The starting design is a nanobody that sits on a largely helical surface of the chemotaxis protein CheX from an unclassified Ammoniphilus. Nothing here rests on binding measurements: every structure and every outcome is a computed prediction.

Target sequence: MDEKIAPIIEGTLESISTIIPLPVSFQSPTWFKAPVHQKELGVLVSLTGDLHIRFILDGKMDTLCKLGESMFGMQLDNQMLESFAGELGNMIVGNLSTYLAGRGYVIDITPPTVMVGETKLYGFDQAVSIPFEMETIGQLNMVIIIDKD

Starting nanobody: QVQLVESGGGSVQAGGSLRLSCVASGDTFIMYIAGWFRQAPGKEREGVAALFVGTGATYYADSVKGRFTVSLDNAKNTVYLQMNSLKPEDTALYYCAALRLRLSPGEPPRSHRYWGQGTQVTVSA

Backbone model:
Amino acid sequence: MDEKIAPIIEGTLESISTIIPLPVSFQSPTWFKAPVHQKELGVLVSLTGDLHIRFILDGKMDTLCKLGESMFGMQLDNQMLESFAGELGNMIVGNLSTYLAGRGYVIDITPPTVMVGETKLYGFDQAVSIPFEMETIGQLNMVIIIDKD
Amino acid sequence: QVQLVESGGGSVQAGGSLRLSCVASGDTFIMYIAGWFRQAPGKEREGVAALFVGTGATYYADSVKGRFTVSLDNAKNTVYLQMNSLKPEDTALYYCAALRLRLSPGEPPRSHRYWGQGTQVTVSA
């Protein structure tokens, strides 16, 4: 068991609650093995340096569209929706990375990578899935991938 | 207290331009998103333009694309909306909005959306 993961999970939940301006309900974290099966739209953001962690924000386009409309008061077309998803992932992981840097970790954050369409991602042993619900909006899923290095 | 104060509204003929300003003041905040909404009489409030503060990415409603530009002046803590080629259907009360992280002693930080009081834009034919 990697004792470093519990603070990362807790920090991720806190970051999601801080960044998303709506009430958020979390389901229990669930461990699983490769692959990550992303359904429609996903955002990959990584931490590198002292920590090697990949974060995937995964969800239906409809859910992200509803969230964006709630936040911006306008309908997002597909290009804006993909950009919004990337920014959302970046804000969540960026907020977490600032917290970790304050605790002495020397880390960098990668730019967000937006993945469109059904995708399977391999190349890891274990990951944690943390689904979260925003009432009237829908569910998104945060996947945390722990790299061996 | 956090305040958003709009200015720059007024009356203009179709084809004209106006520049709206929104000054943010109050306690220390981390601003994530700034933007503009509008509400015409008898209609629901709609988003017009938004800006992600960290990256500078901008979003526009289809009805204003190519005509309106949102921008941020960090030094003055001011968000602008440059409105060109104005049309009568742009007539509305325009609101500044911001998504900010409120830092209050003894409370967990949480993002909130803050609104200004609005500034009227009237475009005559």

Residues are numbered sequentially along each chain, not by an antibody scheme. The binder's Ile33 (CDR1), Phe37 (framework) and Ala50 (CDR2) gather around target Phe72, while its Tyr32 lies against target Ile19 and Met91. CDR2 covers a helix, with Phe52 on target Phe84 and Glu87, Thr55 on Glu87, and Tyr59 on Met80 and Ser83. In CDR3, Arg110 and Ser111 hydrogen-bond to the backbone of target Ser17 and Thr18. Each step mutates the reference, meaning the best design so far, and is compared with it.

Step 1 is T55N+R113W, and binding is expected to stay about level with the reference. In CDR2, Asn55 keeps threonine's contact with target Glu87 and adds a hydrogen bond to it. In CDR3, Arg113 only grazes target Ser70, Met71 and Phe72, whereas Trp113 rests on Pro21. Binder Arg110 also gains a salt bridge to target Glu14, and binder Phe37 leaves Gly73. The new contacts bring no net benefit, and neither mutation is kept.

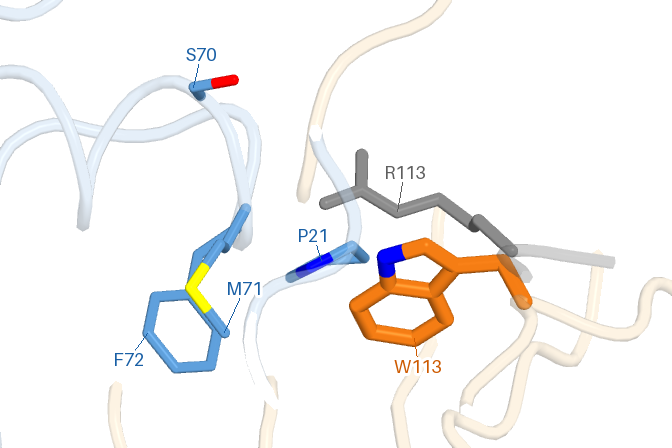
R113W beside target Pro21, Ser70, Met71 and Phe72, with the old side chain in gray, the new one in orange and target residues in blue. The close-ups each come from a single predicted structure, whose polar contacts are dashed; the description keeps to bonds found in a majority of the models.

Step 2 makes S111I, and the variant seems, in the model, to bind about as strongly as the reference. Binder Ser111 holds the backbone of target Thr18 through both its main chain and its hydroxyl. Isoleucine gives up those bonds and leans on target Ile19 and Pro21. Nearby, binder Ile33 reaches Met91 while Tyr32 loses Ile19. Nonpolar contact plausibly makes up for the lost hydrogen bonds, and Ser111 stays.

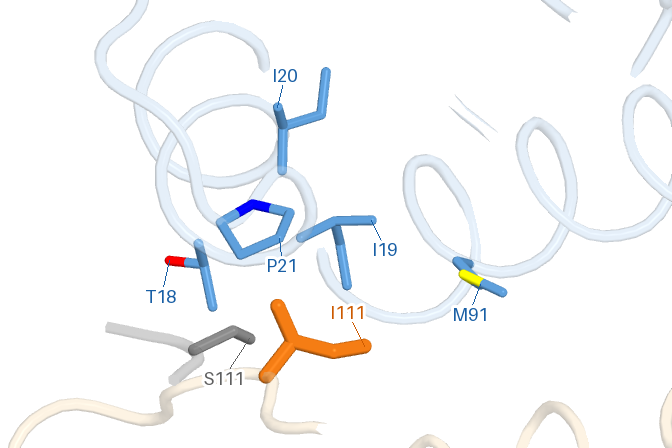
S111I with target Thr18, Ile19, Pro21 and Met91.

In step 3, the predicted affinity conferred by Y32L+S111T roughly equals that of the reference. Thr111 preserves the bonds to target Thr18, adds one to the backbone of Ile19, and uses its extra bulk against Ile19 and Pro21. The shorter Leu32 still touches target Met91 but no longer reaches Ile19. A gain at one position may offset a loss at the other, though the pair cannot show this. The reference is unchanged.

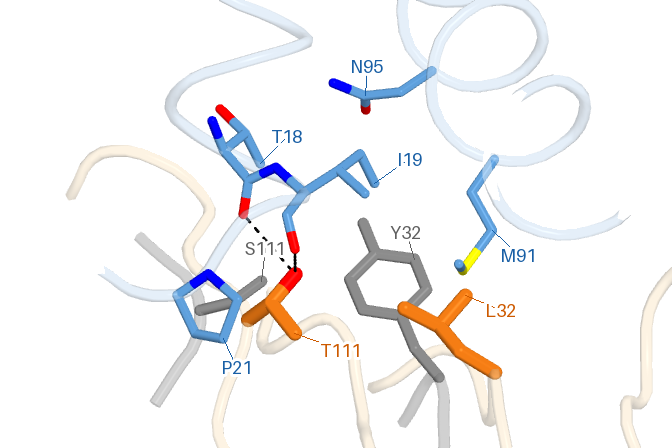
S111T and Y32L with target Thr18, Ile19, Pro21 and Met91.

Step 4 brings F52Y+L99I, which likely loses heavily to the reference on predicted binding. The variant has no reliable pose, so only the old contacts offer clues. Binder Phe52 lies against target Phe84 and Glu87, where an added hydroxyl might be crowded or buried without a partner. Leu99 in CDR3 just brushes target Met71, and isoleucine's branch near the backbone could disturb the loop. Either could be responsible, and both are dropped.

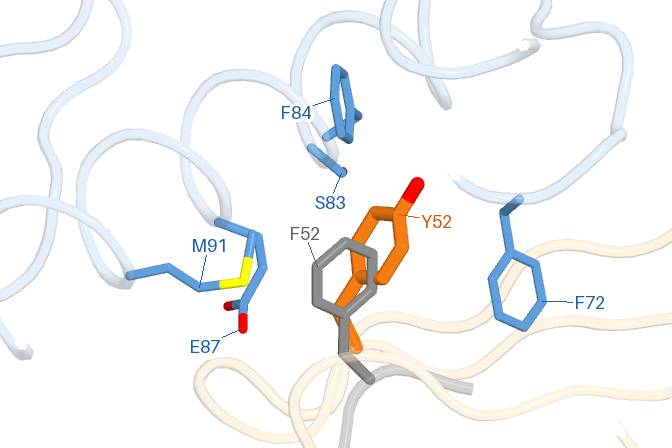
F52Y with target Phe72, Ser83, Phe84, Glu87 and Met91.

With S111G in step 5, the complex is predicted to form far less readily. The model cannot place this variant with confidence. Glycine removes the hydroxyl that bonds to target Thr18 and, unlike isoleucine, offers no packing in exchange. Its flexibility may also loosen this stretch of CDR3. The reference keeps serine.

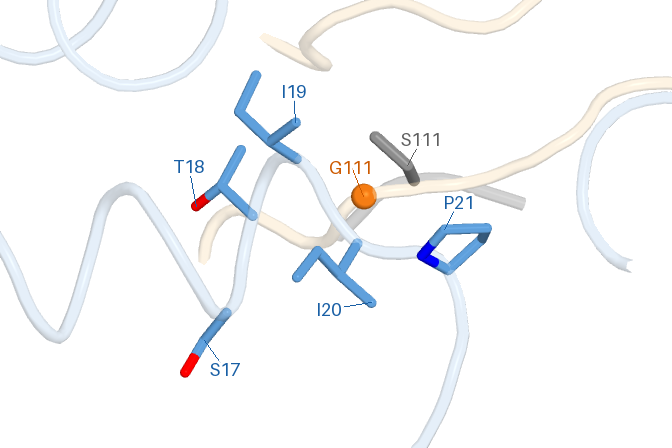
S111G with target Ser17, Thr18, Ile19 and Pro21.

Step 6 is S111D, which according to the prediction makes the binder much worse at holding the target. Again no dependable pose emerges. Aspartate would put a negative charge beside the backbone of target Thr18 and the nonpolar Ile19 and Pro21, with no hydroxyl to donate a hydrogen bond. Since serine, threonine and isoleucine are all tolerated, the charge is the likely problem. The mutation is discarded.

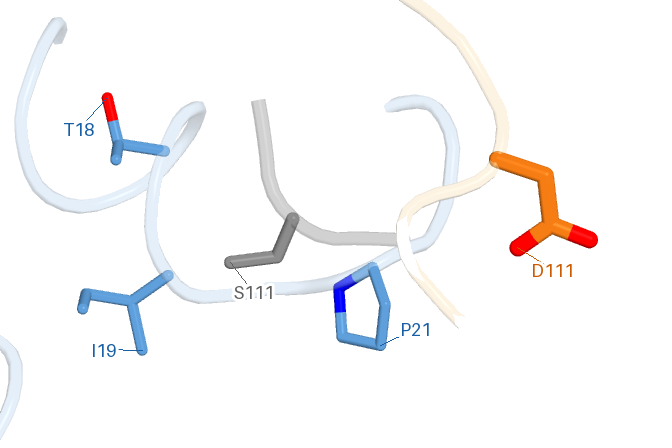
S111D, laid onto the earlier design's pose, with target Thr18, Ile19 and Pro21.

Step 7 introduces R100I, and binding is expected to increase greatly over the reference. Neither arginine nor isoleucine at this CDR3 position makes steady contact with the target, so direct contacts do not explain the result. The changes appear elsewhere: binder Leu99 now lies against target Met91, and binder Tyr59 hydrogen-bonds to the backbone of Gln79. Replacing a long, charged side chain with a compact, nonpolar one may settle the loop into a better shape. R100I is carried forward in the new reference.

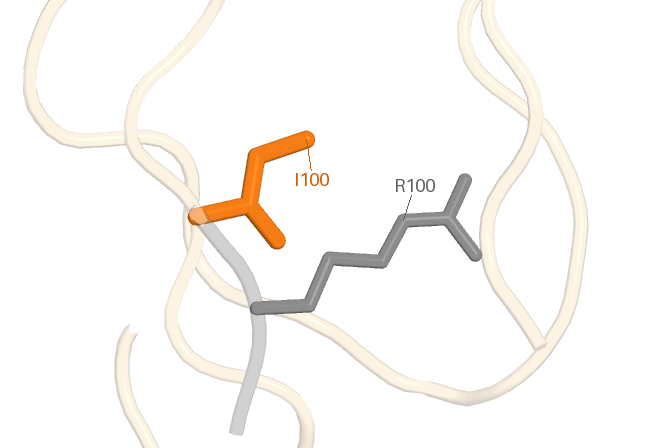
R100I, with no target residue close enough to be drawn.

Step 8 makes T55L+R113G, and this variant appears in the model to bind less strongly than the reference. Leu55 keeps the main-chain hydrogen bond to target Glu87 and adds contact with Ser83, Gly86 and Pro112. In the current reference, binder Arg113 lies against target Phe72 and bonds to its backbone, while Gly113 does neither and only skims Met71. Binder Ile33 gains Glu87, but Tyr32, Phe37 and Ala50 lose target Ile19, Gly73 and Met74, respectively. The pattern suggests a looser hold around Phe72, and the pair is not adopted.

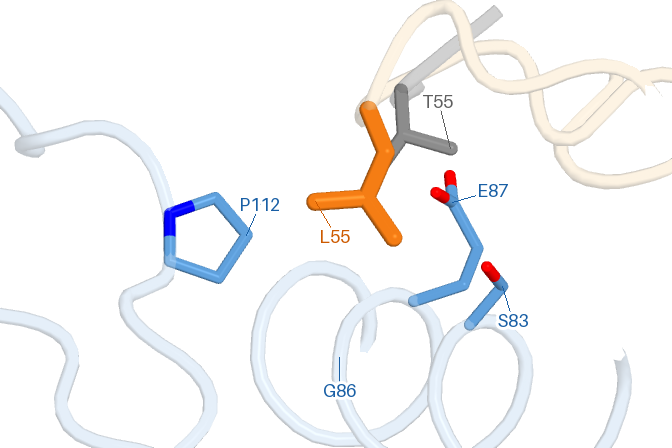
T55L with target Ser83, Gly86, Glu87 and Pro112.

In step 9, the computed affinity of A34N+Y59H trails that of the reference. His59 retains tyrosine's packing on target Gln79, Met80 and Ser83 and its hydrogen bond to Ser83, but loses the bond to the Gln79 backbone, probably because it is shorter. Binder position 34 hardly meets target Phe72 as either alanine or asparagine, although a larger, polar residue could strain the binder itself. The cost cannot be assigned to either mutation, and neither is kept.

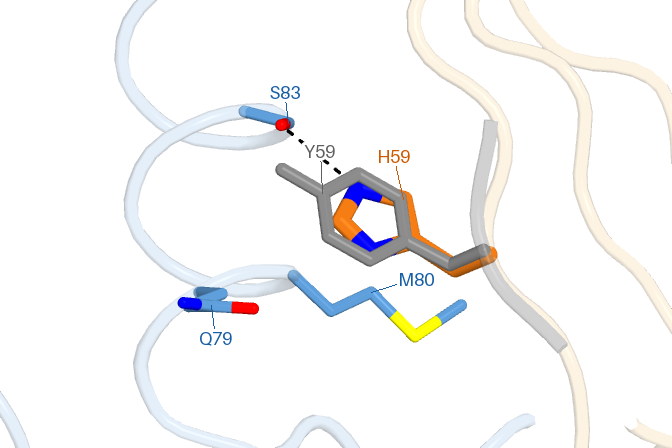
Y59H with target Gln79, Met80 and Ser83.

Step 10 takes T55L alone, which likely wins over the reference on predicted binding. Thr55 offers just its main-chain bond to target Glu87. Leucine preserves that bond and spreads across target Ser83, Gly86 and Pro112. Glycine has no side chain, so Gly86 presumably leaves a shallow hollow on the helix that leucine can fill. T55L joins R100I in the reference. This result also points to R113G as the cause of the loss in step 8.

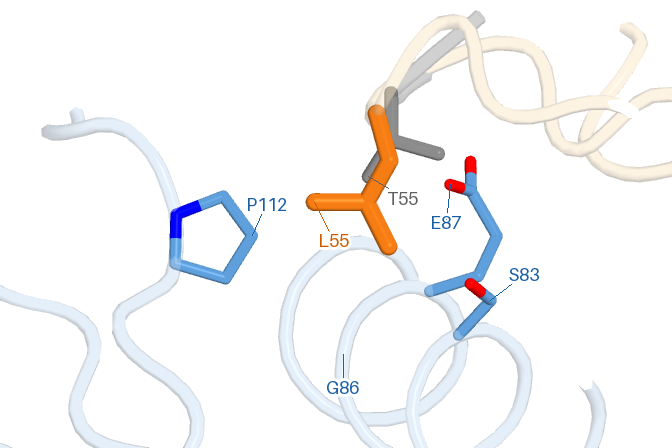
T55L with target Ser83, Gly86, Glu87 and Pro112.

Upon Y32S+L55Y in step 11, the modelled complex forms far less readily. Tyr55 keeps leucine's contacts and extends to target Glu87 and Val114. Ser32 still touches target Met91 and, like binder Ile33, now meets Glu87. The wider set of contacts does not account for the drop. Serine may cover Met91 poorly compared with an aromatic ring, or tyrosine may be too bulky for the hollow at Gly86. Tyr32 and Leu55 remain.

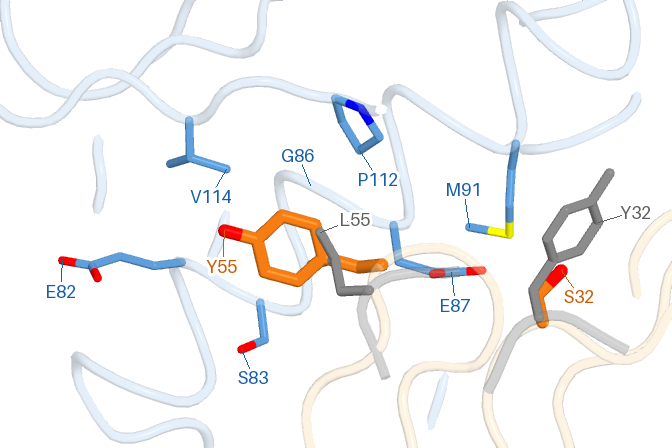
L55Y and Y32S with target Ser83, Gly86, Glu87, Met91, Pro112 and Val114.

Step 12 is F52S, predicted to leave the binder worse at holding the target. In the reference, the Phe52 ring spans target Met80, Ser83, Phe84 and Glu87. Serine reaches only Glu87, and the pose shifts. Binder Ala50 and Tyr59 move onto target Phe72, and binder Gly47 forms a backbone bond with Gly73, while Ile33 loses Phe84 and both Phe37 and Ala50 lose Met74. The rearrangement apparently cannot replace the ring's nonpolar packing, so Phe52 stays.

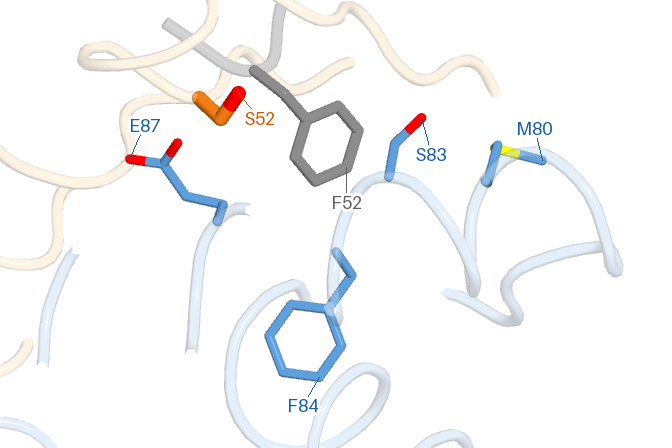
F52S with target Met80, Ser83, Phe84 and Glu87.

Step 13 combines A57H+S111V, and binding is expected to increase relative to the reference. Ala57 in CDR2 scarcely reaches target Ser83, whereas histidine both rests on it and hydrogen-bonds to it. Val111 gives up the bond that serine's hydroxyl now makes to the backbone of target Ile19, but keeps the main-chain bond with Thr18 and the packing on Ile19, which suits a nonpolar side chain. Binder Pro109 also settles onto Thr18. Neither mutation is tested alone, so the credit belongs to the pair, and both enter the reference.

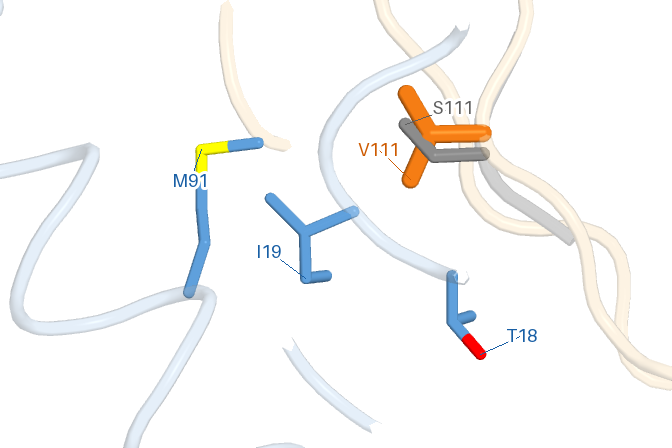
S111V with target Thr18, Ile19 and Met91.

Step 14 makes L99K, and the prediction suggests a variant that binds much less strongly than the reference. No trustworthy pose is found. Binder Leu99 lies against target Met71, near Ile19, Phe72 and Met91. Lysine would bring a charge into these hydrophobic surroundings, where shedding its water is probably costly. Leucine is retained.

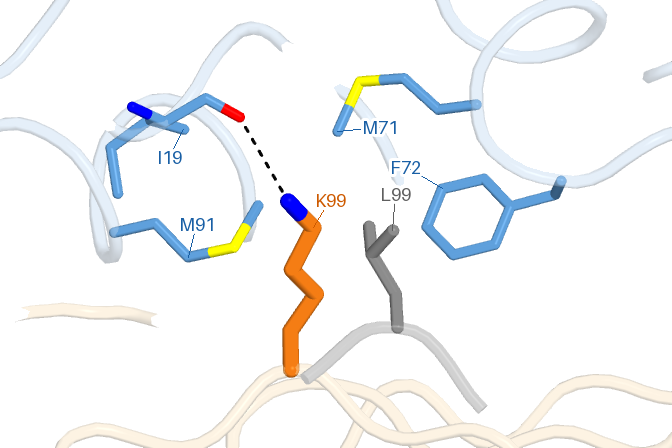
L99K with target Ile19, Met71, Phe72 and Met91.

In step 15, the predicted affinity conferred by R113H falls below that of the reference. Histidine, like arginine, lies against target Phe72 and bonds to its backbone, so the contacts leave the loss unexplained. Arginine's reach or positive charge may matter in this pose, although tryptophan was tolerated alongside T55N in the starting design. Arg113 stays.

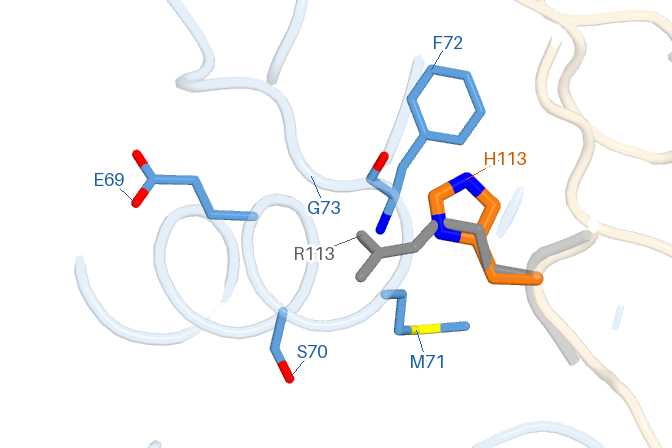
R113H with target Glu69, Ser70, Met71, Phe72 and Gly73.

Step 16 is A34E+R110S, which likely loses to the reference by a wide margin on computed binding. Both binder positions touch the target only lightly. Glu34, like alanine, grazes target Phe72, and Ser110 brushes Thr18 where arginine brushed Ser17 as well. The larger changes are indirect: binder Tyr32 loses target Ile19, Pro109 leaves Thr18, and Val111 loses its main-chain bond with Thr18. A charge near Phe72 or the loss of arginine could have displaced the loops. Neither mutation is kept.

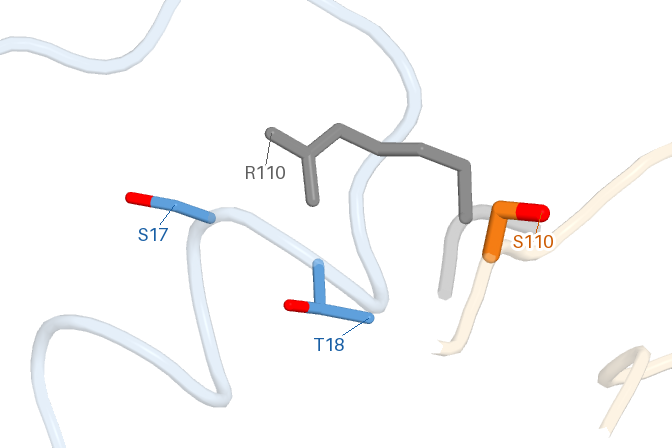
R110S with target Ser17 and Thr18.

The best design overall is the reference from step 13, carrying T55L+A57H+R100I+S111V. It is predicted to bind far better than the starting nanobody, and its interface is modelled with confidence.

Final nanobody: QVQLVESGGGSVQAGGSLRLSCVASGDTFIMYIAGWFRQAPGKEREGVAALFVGLGHTYYADSVKGRFTVSLDNAKNTVYLQMNSLKPEDTALYYCAALILRLSPGEPPRVHRYWGQGTQVTVSA

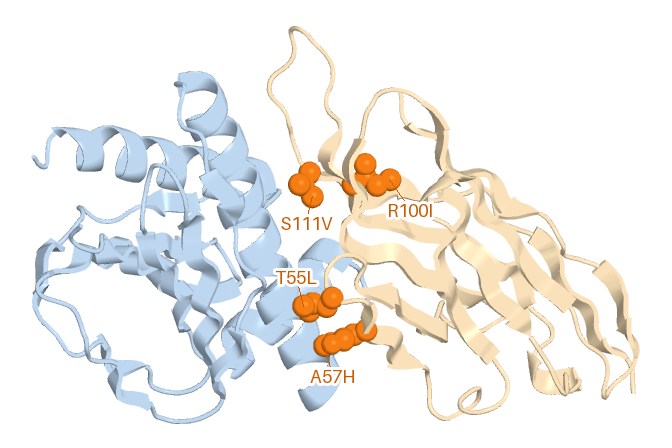
The whole final complex, with the target in pale blue, the binder in pale orange and the side chains that differ from the start as orange spheres.

Against this target, the predictions favor nonpolar cover of the patch formed by Ile19, Met71, Phe72, Met74, Phe84 and Met91, supplied by binder Tyr32, Ile33, Phe37, Ala50, Phe52 and Leu99. Along the helix from target Gln79 to Glu87, they favor phenylalanine at binder position 52, leucine at 55 over Gly86, and hydrogen-bonding rings at 57 and 59 beside Ser83, though the evidence for His57 and Tyr59 comes from paired mutations. In CDR3, they favor an uncharged side chain at 111 that can meet target Thr18 and Ile19, and arginine at 113 against Phe72. Isoleucine is strongly preferred to arginine at 100, even without steady target contact.

The predictions argue against lysine at binder position 99, aspartate or glycine at 111, serine at 52, and glycine or histidine at 113. Larger polar residues at 34, and the pairs F52Y+L99I and Y32S+L55Y, also call for caution, although no single mutation among them can be blamed.